Designing an antibody against a bacterial DUF4258 protein

How does an antibody hold a surface that mixes opposite charges with nonpolar patches? This site on a bacterial DUF4258 domain-containing protein offers helices bearing arginine and glutamine, strands with hydrophobic side chains, and a loop with acidic ones. Covering a polar group strips away its water, so a binder has to offer a suitable partner in exchange.

Target sequence: MDLEIYQKLCSKSKILWTQHCLQRMQERDISRADVKNGIATGEIIEDYPEDYPNPSCLIFGYNVNGQILHIVAGCDNINIYIITAYYPDTKKFEDDLKTRRKR

Starting antibody Fv, heavy and light variable domains: VH: EVQLVESGGGLVKPGGSLRLSCAASGFNIRYHYMHWVRQTPEKRLEWVATIEKDIDDTYFPDSVKGRFTISRDNAKNSLYLQMNSLRAEDTAVYYCARAGVYDTWNISLAIDVWGQGTTVTVSS VL: DIVMTQTPLSLSVTPGQPASISCKSSQRLVDGNGYTFLNWYLQKPGQSPQLLIYYASKRFSGVPDRFSGSGSGTDFTLKISRVEAEDVGVYYCMQSFNFPLTFGGGTKVEIK

This is the structural model for those sequences.
């Protein structure tokens, strides 16, 4: 995945929000602005080339208040598709919230 | 060939516990929304639980929330439903279900694969 | 919770004749992208349910074109243009717009 494509599309507000994504964001107190800022400030920390139905990646970034935010997203060179977004914790990630703990 | 095979149903007294299993084949359970759906003796269909694809966040209706737990084991390609504090109204055929229908990137959460079901009877 | 109301409760049809089943939701099922999260299932005698229609009008793979779904907002219809013996069973609508996912009460279709 190429982060520059995600950030370019994000700067043009080319983001598709599904009903299920928006519902998850609402439950987690994540706004659309938080996700846009997360992509704009972010870096790709994992690739999911085998994700169904299309490949995706995990973006580490910051919400509008500077809190660390994880975003799972895909891209078709026209739009970004937000699969989910959440605030990570140290159960699954190391203290940097970028490195997945080995299980 | 995509299949879901449930097991673990049986007769249990009110207040008891039961664990249902679902063995998946023909696809990787990690990358799909998975549900449990039950059919009552009156033939009503009721959604019971969902686990998200990619992450393991879970959802339940109020009727079972706090009593039922859904989980999966990606290494065994299997889905589980732990049922505690069972009540007579939990008597049903329990189906394992896959939500695998998309329009490009957008999931409908429609169920495209159902198991054969396993019967749970809660009776004194 | 979104309540799904199906009518009729049962339907007796002469083979080769059309059938129509109604499903009404207590709130709109369309999202901001124009997708309508209404699904139809058929449960044949002794079988698990099977998907017929998703997104209100899209036929699932392998479903004959005599099945069609229509409607938007809160009022939905499943039509069978010519009922065949293999179409006997109970038809359910389901909304997948919000959790909890909810089903209609079912419509039994019989051949007379």

Every structure and outcome here is computed, and none has been confirmed by experiment. Residues are numbered sequentially along each chain, not by an antibody scheme, and the antibody's are marked heavy or light. Each round makes a mutation in the baseline, the best design so far, and is judged against it.

Round 1. Would you keep the heavy K53N variant or drop it? Prediction: Drop it; modelled binding suffers badly. In the baseline, this CDR-H2 lysine forms a salt bridge with target D51 and a hydrogen bond to the backbone of target Y52. With asparagine, the antibody cannot be placed reliably on the target. The shorter, neutral side chain probably lacks both the reach and the charge for this acidic loop.

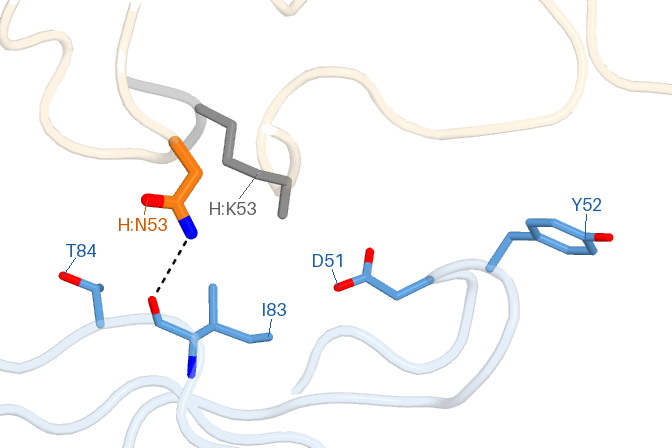
Heavy K53N, with the old side chain in gray, the new one in orange, and target D51, Y52, I83 and T84 in blue. Here and below, any dashes link polar atoms that lie close in one sampled model; a bond that most other predictions lack is treated as absent in the text.

Round 2. Would light G32E help or hurt the interaction with the target? Prediction: Help; computed binding improves. The glycine in CDR-L1 has no consistent partner, whereas glutamate lies against target L22 and forms a salt bridge with target R32. Elsewhere, heavy I55 meets target Y86, and backbone hydrogen bonds link heavy D56 to target K92 and light F99 to target Q23. The new charge pair plausibly helps seat the whole antibody. Light G32E joins the baseline.

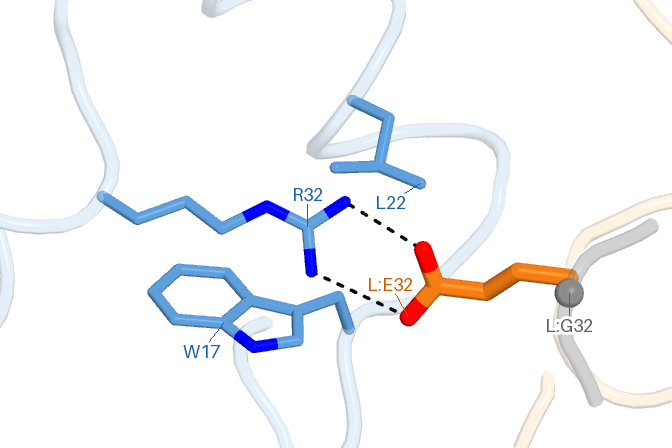
Light G32E beside target W17, L22 and R32.

Round 3. Should we worry that heavy K53D might wreck binding? Prediction: Yes, binding is expected to worsen sharply. The baseline lysine rests against target D51 and I83 while pairing its charge with D51. The aspartate variant yields no trustworthy pose, so we can only infer the cause: the salt bridge is forfeited, and an acid would now face another acid.

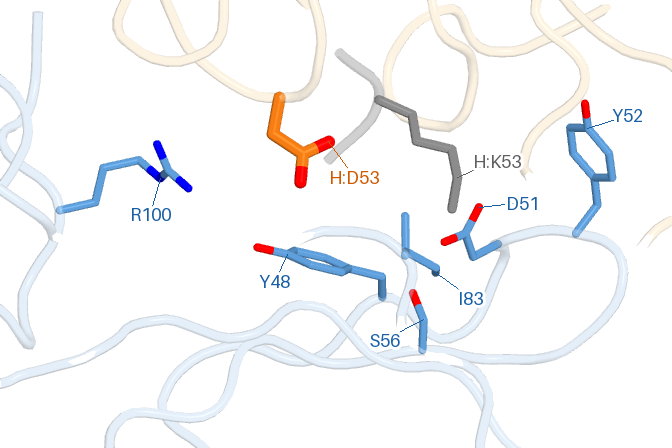
Heavy K53D laid onto the earlier design's pose, near target D51, Y52 and I83.

Round 4. Is light F97V one to keep or to drop? Prediction: Drop it; computed binding falls a long way. Like phenylalanine, valine at this CDR-L3 position touches target Q19, and it makes a backbone hydrogen bond to target Q23. But light N98 and F99 lose their hydrogen bonds to those same residues, and heavy W105 leaves target T18. The ring may hold the surrounding loop in a shape that valine cannot support.

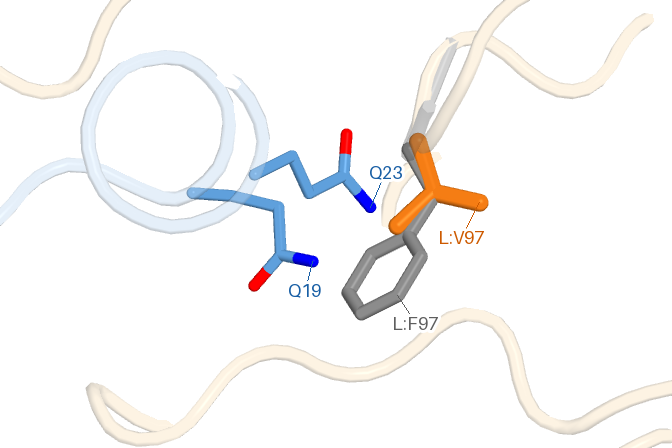
Light F97V with target Q19 and Q23.

Round 5. Does light D31Y help or hurt? Prediction: It hurts modelled binding severely. The aspartate in CDR-L1 sits against target Q19, and with tyrosine no dependable arrangement of the complex emerges. A small, charged group may be what suits this polar spot, though there are no new contacts to check that against.

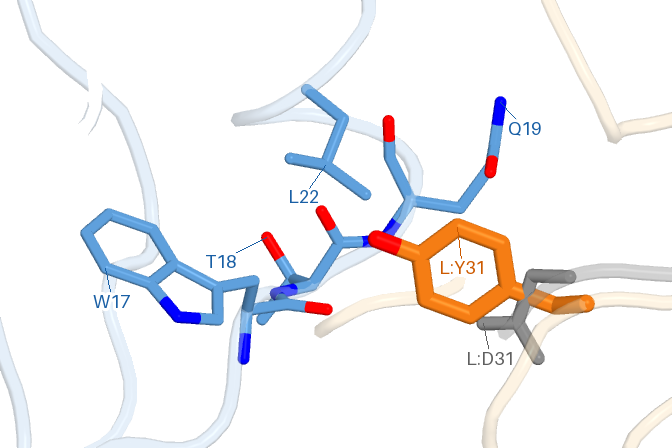
Light D31Y laid onto the earlier design's pose, with target W17, T18, Q19 and L22.

Round 6. Is there reason to fear for binding with light D31L? Prediction: Yes, it is expected to be far weaker. Leucine is much closer to aspartate in shape, yet the baseline's contact with target Q19 again gives way to an uncertain pose. That points toward loss of the carboxylate, more than the bulk of a ring, as the shared problem.

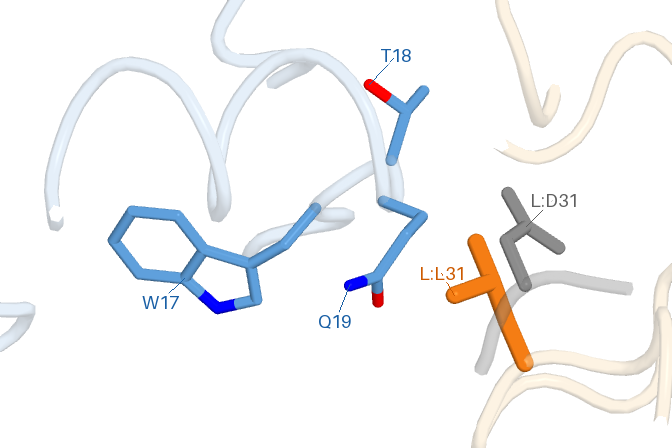
Light D31L near target W17, T18 and Q19.

Round 7. Would you keep heavy Y31D or drop it? Prediction: Either way; computed binding hardly shifts, and the baseline stands. The CDR-H1 tyrosine lies on target E50 and D51, while aspartate touches target Y52 instead. Heavy I55 gains contact with target T84, but heavy D54, D56 and W105 lose contacts with target Y48, K92 and T18, respectively. The interface seems able to absorb this rearrangement.

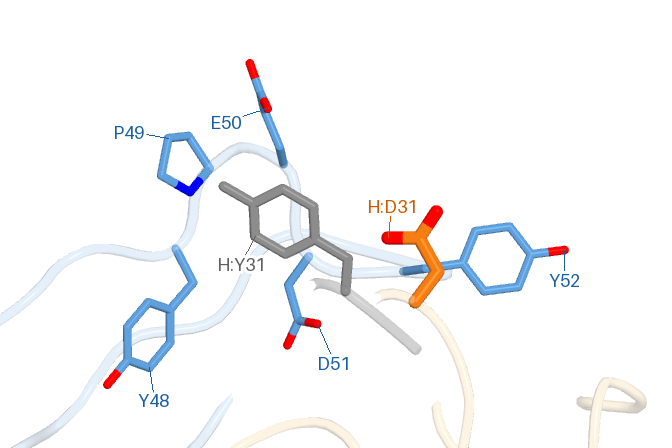
Heavy Y31D alongside target Y48, P49, E50, D51 and Y52.

Round 8. Would heavy I111A help or hurt the interaction? Prediction: Help; modelled binding strengthens. Neither isoleucine nor alanine at this CDR-H3 position keeps in contact with the target, so direct contacts do not explain the result. Elsewhere, heavy Y31 gains a hydrogen bond to target E50, and heavy I55 settles against target T84. Perhaps the smaller side chain lets the loops adjust. Heavy I111A is carried forward.

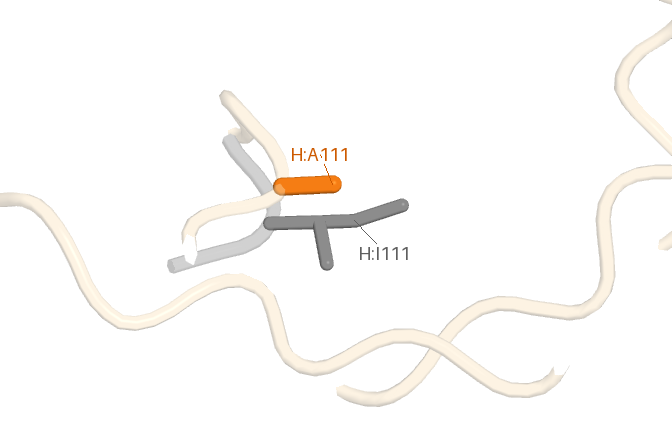
Heavy I111A, with no target residue close enough to be drawn.

Round 9. Should we be concerned that heavy D54L could spoil binding? Prediction: No, it is expected to enhance it. The CDR-H2 aspartate touches target Y48 but sits near the like charge of target D51. Leucine packs against both, probably replacing repulsion with useful nonpolar contact. Heavy Y33 also gains packing and a hydrogen bond with target H20, although heavy H32, heavy I55 and light F37 give up contacts with target Y52, K92 and H20, respectively. Heavy D54L enters the baseline.

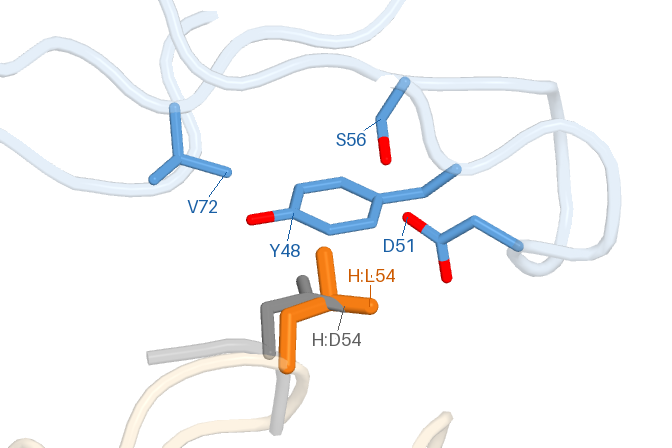
Heavy D54L among target Y48, D51, S56 and V72.

Round 10. Do we keep heavy E52Q or drop it? Prediction: Either would do; modelled binding is about the same, so the baseline stays. In the current pose this CDR-H2 glutamate only grazes target H20, I83 and T84, and glutamine rests on T84. Target H20 loses heavy Y33 but picks up light F37 and the backbone of light S96. The charge appears dispensable here, and the exchanges may cancel.

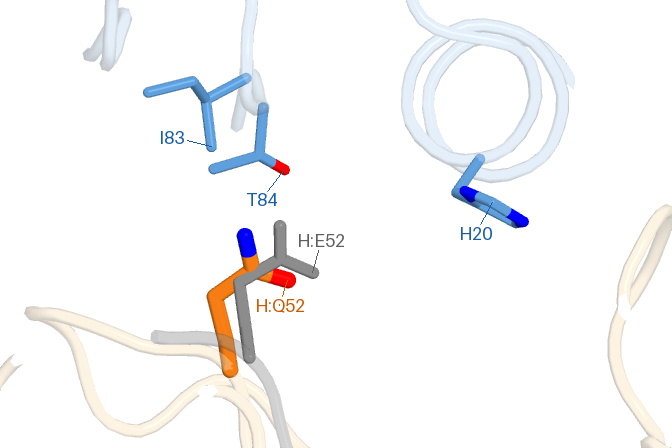
Heavy E52Q with target H20, I83 and T84.

Round 11. Will heavy L54P help or hurt? Prediction: Hurt; computed binding weakens. Proline retains the contact with target Y48 but trades target D51 for V72, and the pose shifts. Heavy E52 and Y59 gain polar links to target R24, while heavy Y33 leaves target H20 and heavy K53 leaves target I83. Proline restricts the backbone and may bend CDR-H2 into a less suitable shape.

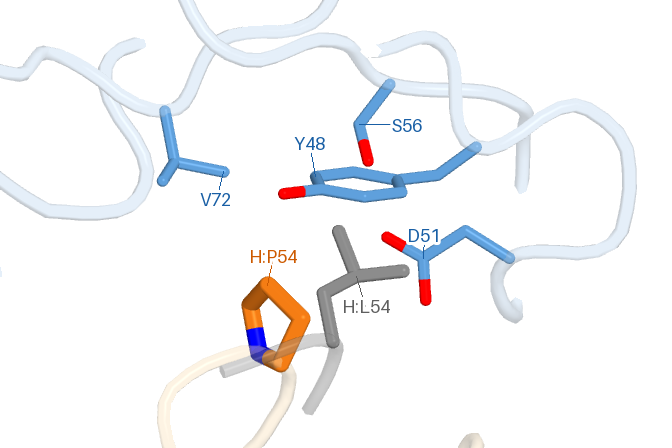
Heavy L54P near target Y48, D51, S56 and V72.

Round 12. Need we worry about heavy R30K? Prediction: No, it seems to leave modelled binding alone, and the baseline is unchanged. The CDR-H1 arginine merely brushes target Y48, and lysine makes no lasting contact. A swap that preserves charge at the rim of the interface presumably has little to disturb.

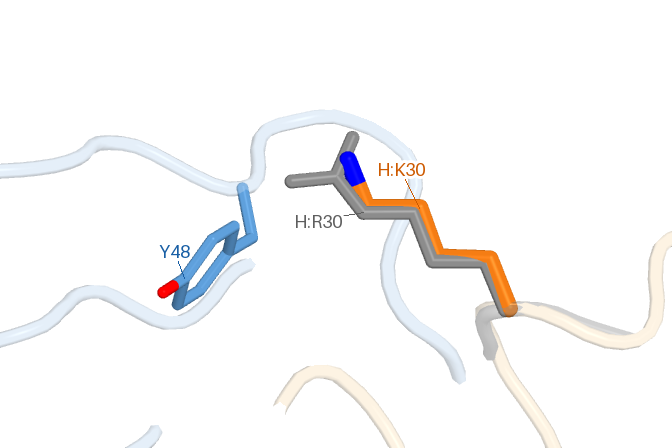
Heavy R30K with target Y48.

Round 13. Would you keep or drop light F97Y? Prediction: Either way; computed binding holds level, and phenylalanine stays in the baseline. Both rings lie against target Q19, and the added hydroxyl finds no new partner on the target. Set beside valine in round 4, this suggests that a large aromatic side chain is what counts here.

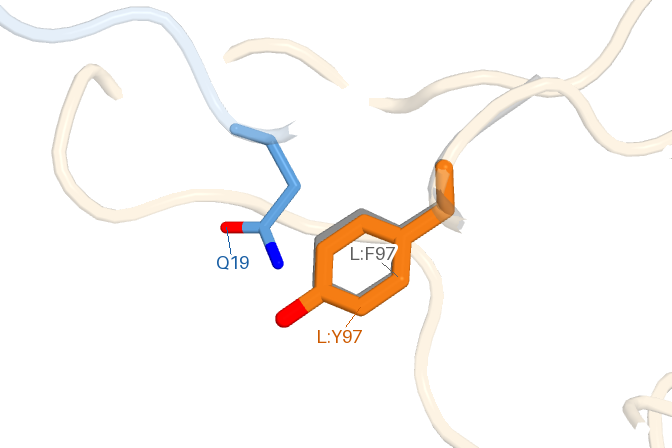
Light F97Y beside target Q19.

Round 14. Would heavy Y33L help or hurt the interaction? Prediction: Hurt; binding is expected to decline. The CDR-H1 tyrosine both packs against target H20 and hydrogen-bonds to it, whereas leucine scarcely reaches it and has no hydroxyl to offer. Heavy K53 and L54 also lose their packing on target D51, and heavy D57 its salt bridge with target R24. New contacts, including heavy E52 with target H20, apparently fail to compensate.

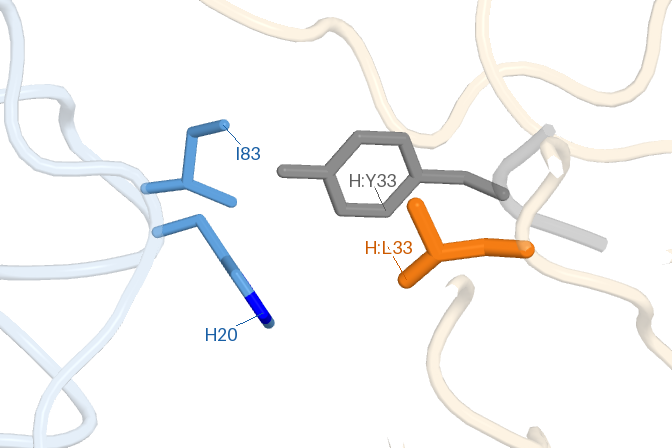
Heavy Y33L with target H20 and I83.

Round 15. Should we fear that light D31T might wreck binding? Prediction: Yes, modelled binding becomes far worse. Threonine still touches target Q19, so the local contact does not explain the loss. Farther off, heavy K53 and L54 stop packing on target D51 and heavy T58 loses its backbone hydrogen bond to target R24, while heavy I55 and D57 gain links to target K92. Since even a small polar substitute fares badly, aspartate may help organize CDR-L1.

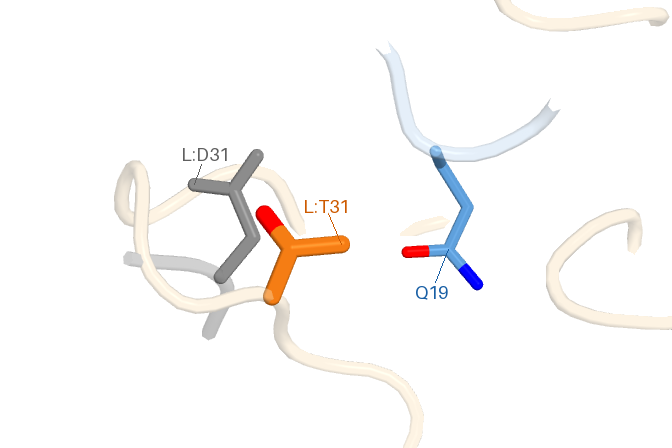
Light D31T next to target Q19.

Round 16. Does heavy K53I help or hurt? Prediction: It hurts computed binding greatly. Lysine supplies the salt bridge to target D51, packing against target D51 and I83, and a hydrogen bond to the target Y52 backbone. Isoleucine only skims Y52, and heavy Y33 and W105 lose hold of target H20 and W17, respectively. Together with asparagine and aspartate, this argues that the position needs a long side chain with a positive tip.

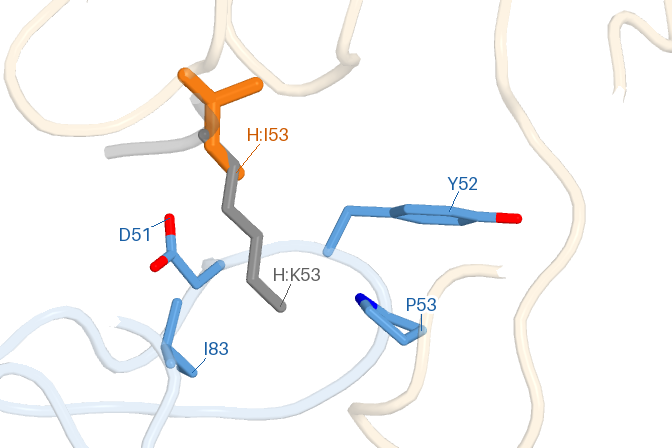
Heavy K53I with target D51, Y52, P53 and I83.

The best design overall is the baseline reached in round 9, light G32E + heavy I111A + heavy D54L. It is predicted to bind far better than the starting antibody, and its interface is modelled with confidence.

Final sequence: VH: EVQLVESGGGLVKPGGSLRLSCAASGFNIRYHYMHWVRQTPEKRLEWVATIEKLIDDTYFPDSVKGRFTISRDNAKNSLYLQMNSLRAEDTAVYYCARAGVYDTWNISLAADVWGQGTTVTVSS VL: DIVMTQTPLSLSVTPGQPASISCKSSQRLVDENGYTFLNWYLQKPGQSPQLLIYYASKRFSGVPDRFSGSGSGTDFTLKISRVEAEDVGVYYCMQSFNFPLTFGGGTKVEIK

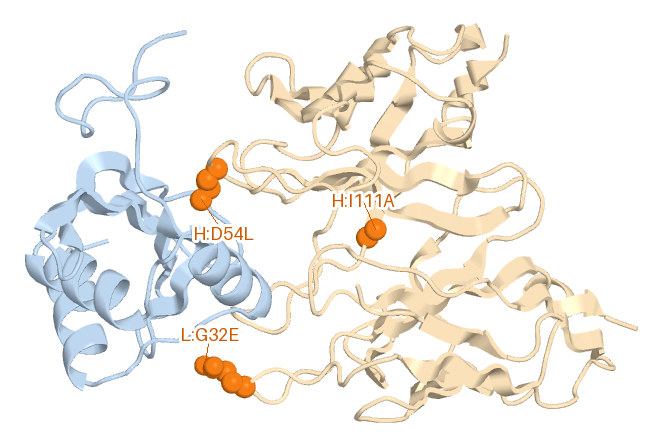
The whole final complex, with the target in pale blue, the antibody in pale orange, and side chains that differ from the start as orange spheres.

So what does this target want from a binder? The predictions favor charges matched patch by patch. At target D51 they favor lysine at heavy 53, with leucine beside it at heavy 54 to cover target Y48. At the basic patches they favor acids: light E32 pairs with target R32, and, though never varied, heavy D57 pairs with target R24 and R28, and heavy D56 with target K92.

Around target Q19 and H20, the predictions favor aspartate at light 31, phenylalanine or tyrosine at light 97, and tyrosine at heavy 33. Heavy I55, Y102 and W105 add nonpolar packing whose importance is untested, and alanine is preferred to isoleucine at heavy 111, away from direct contact. Heavy 30, 31 and 52 each tolerate the substitution tried. The changes to avoid, by these predictions, are replacing heavy K53 or light D31, putting an acid or a proline at heavy 54, and trading the rings at light 97 and heavy 33 for smaller aliphatic side chains.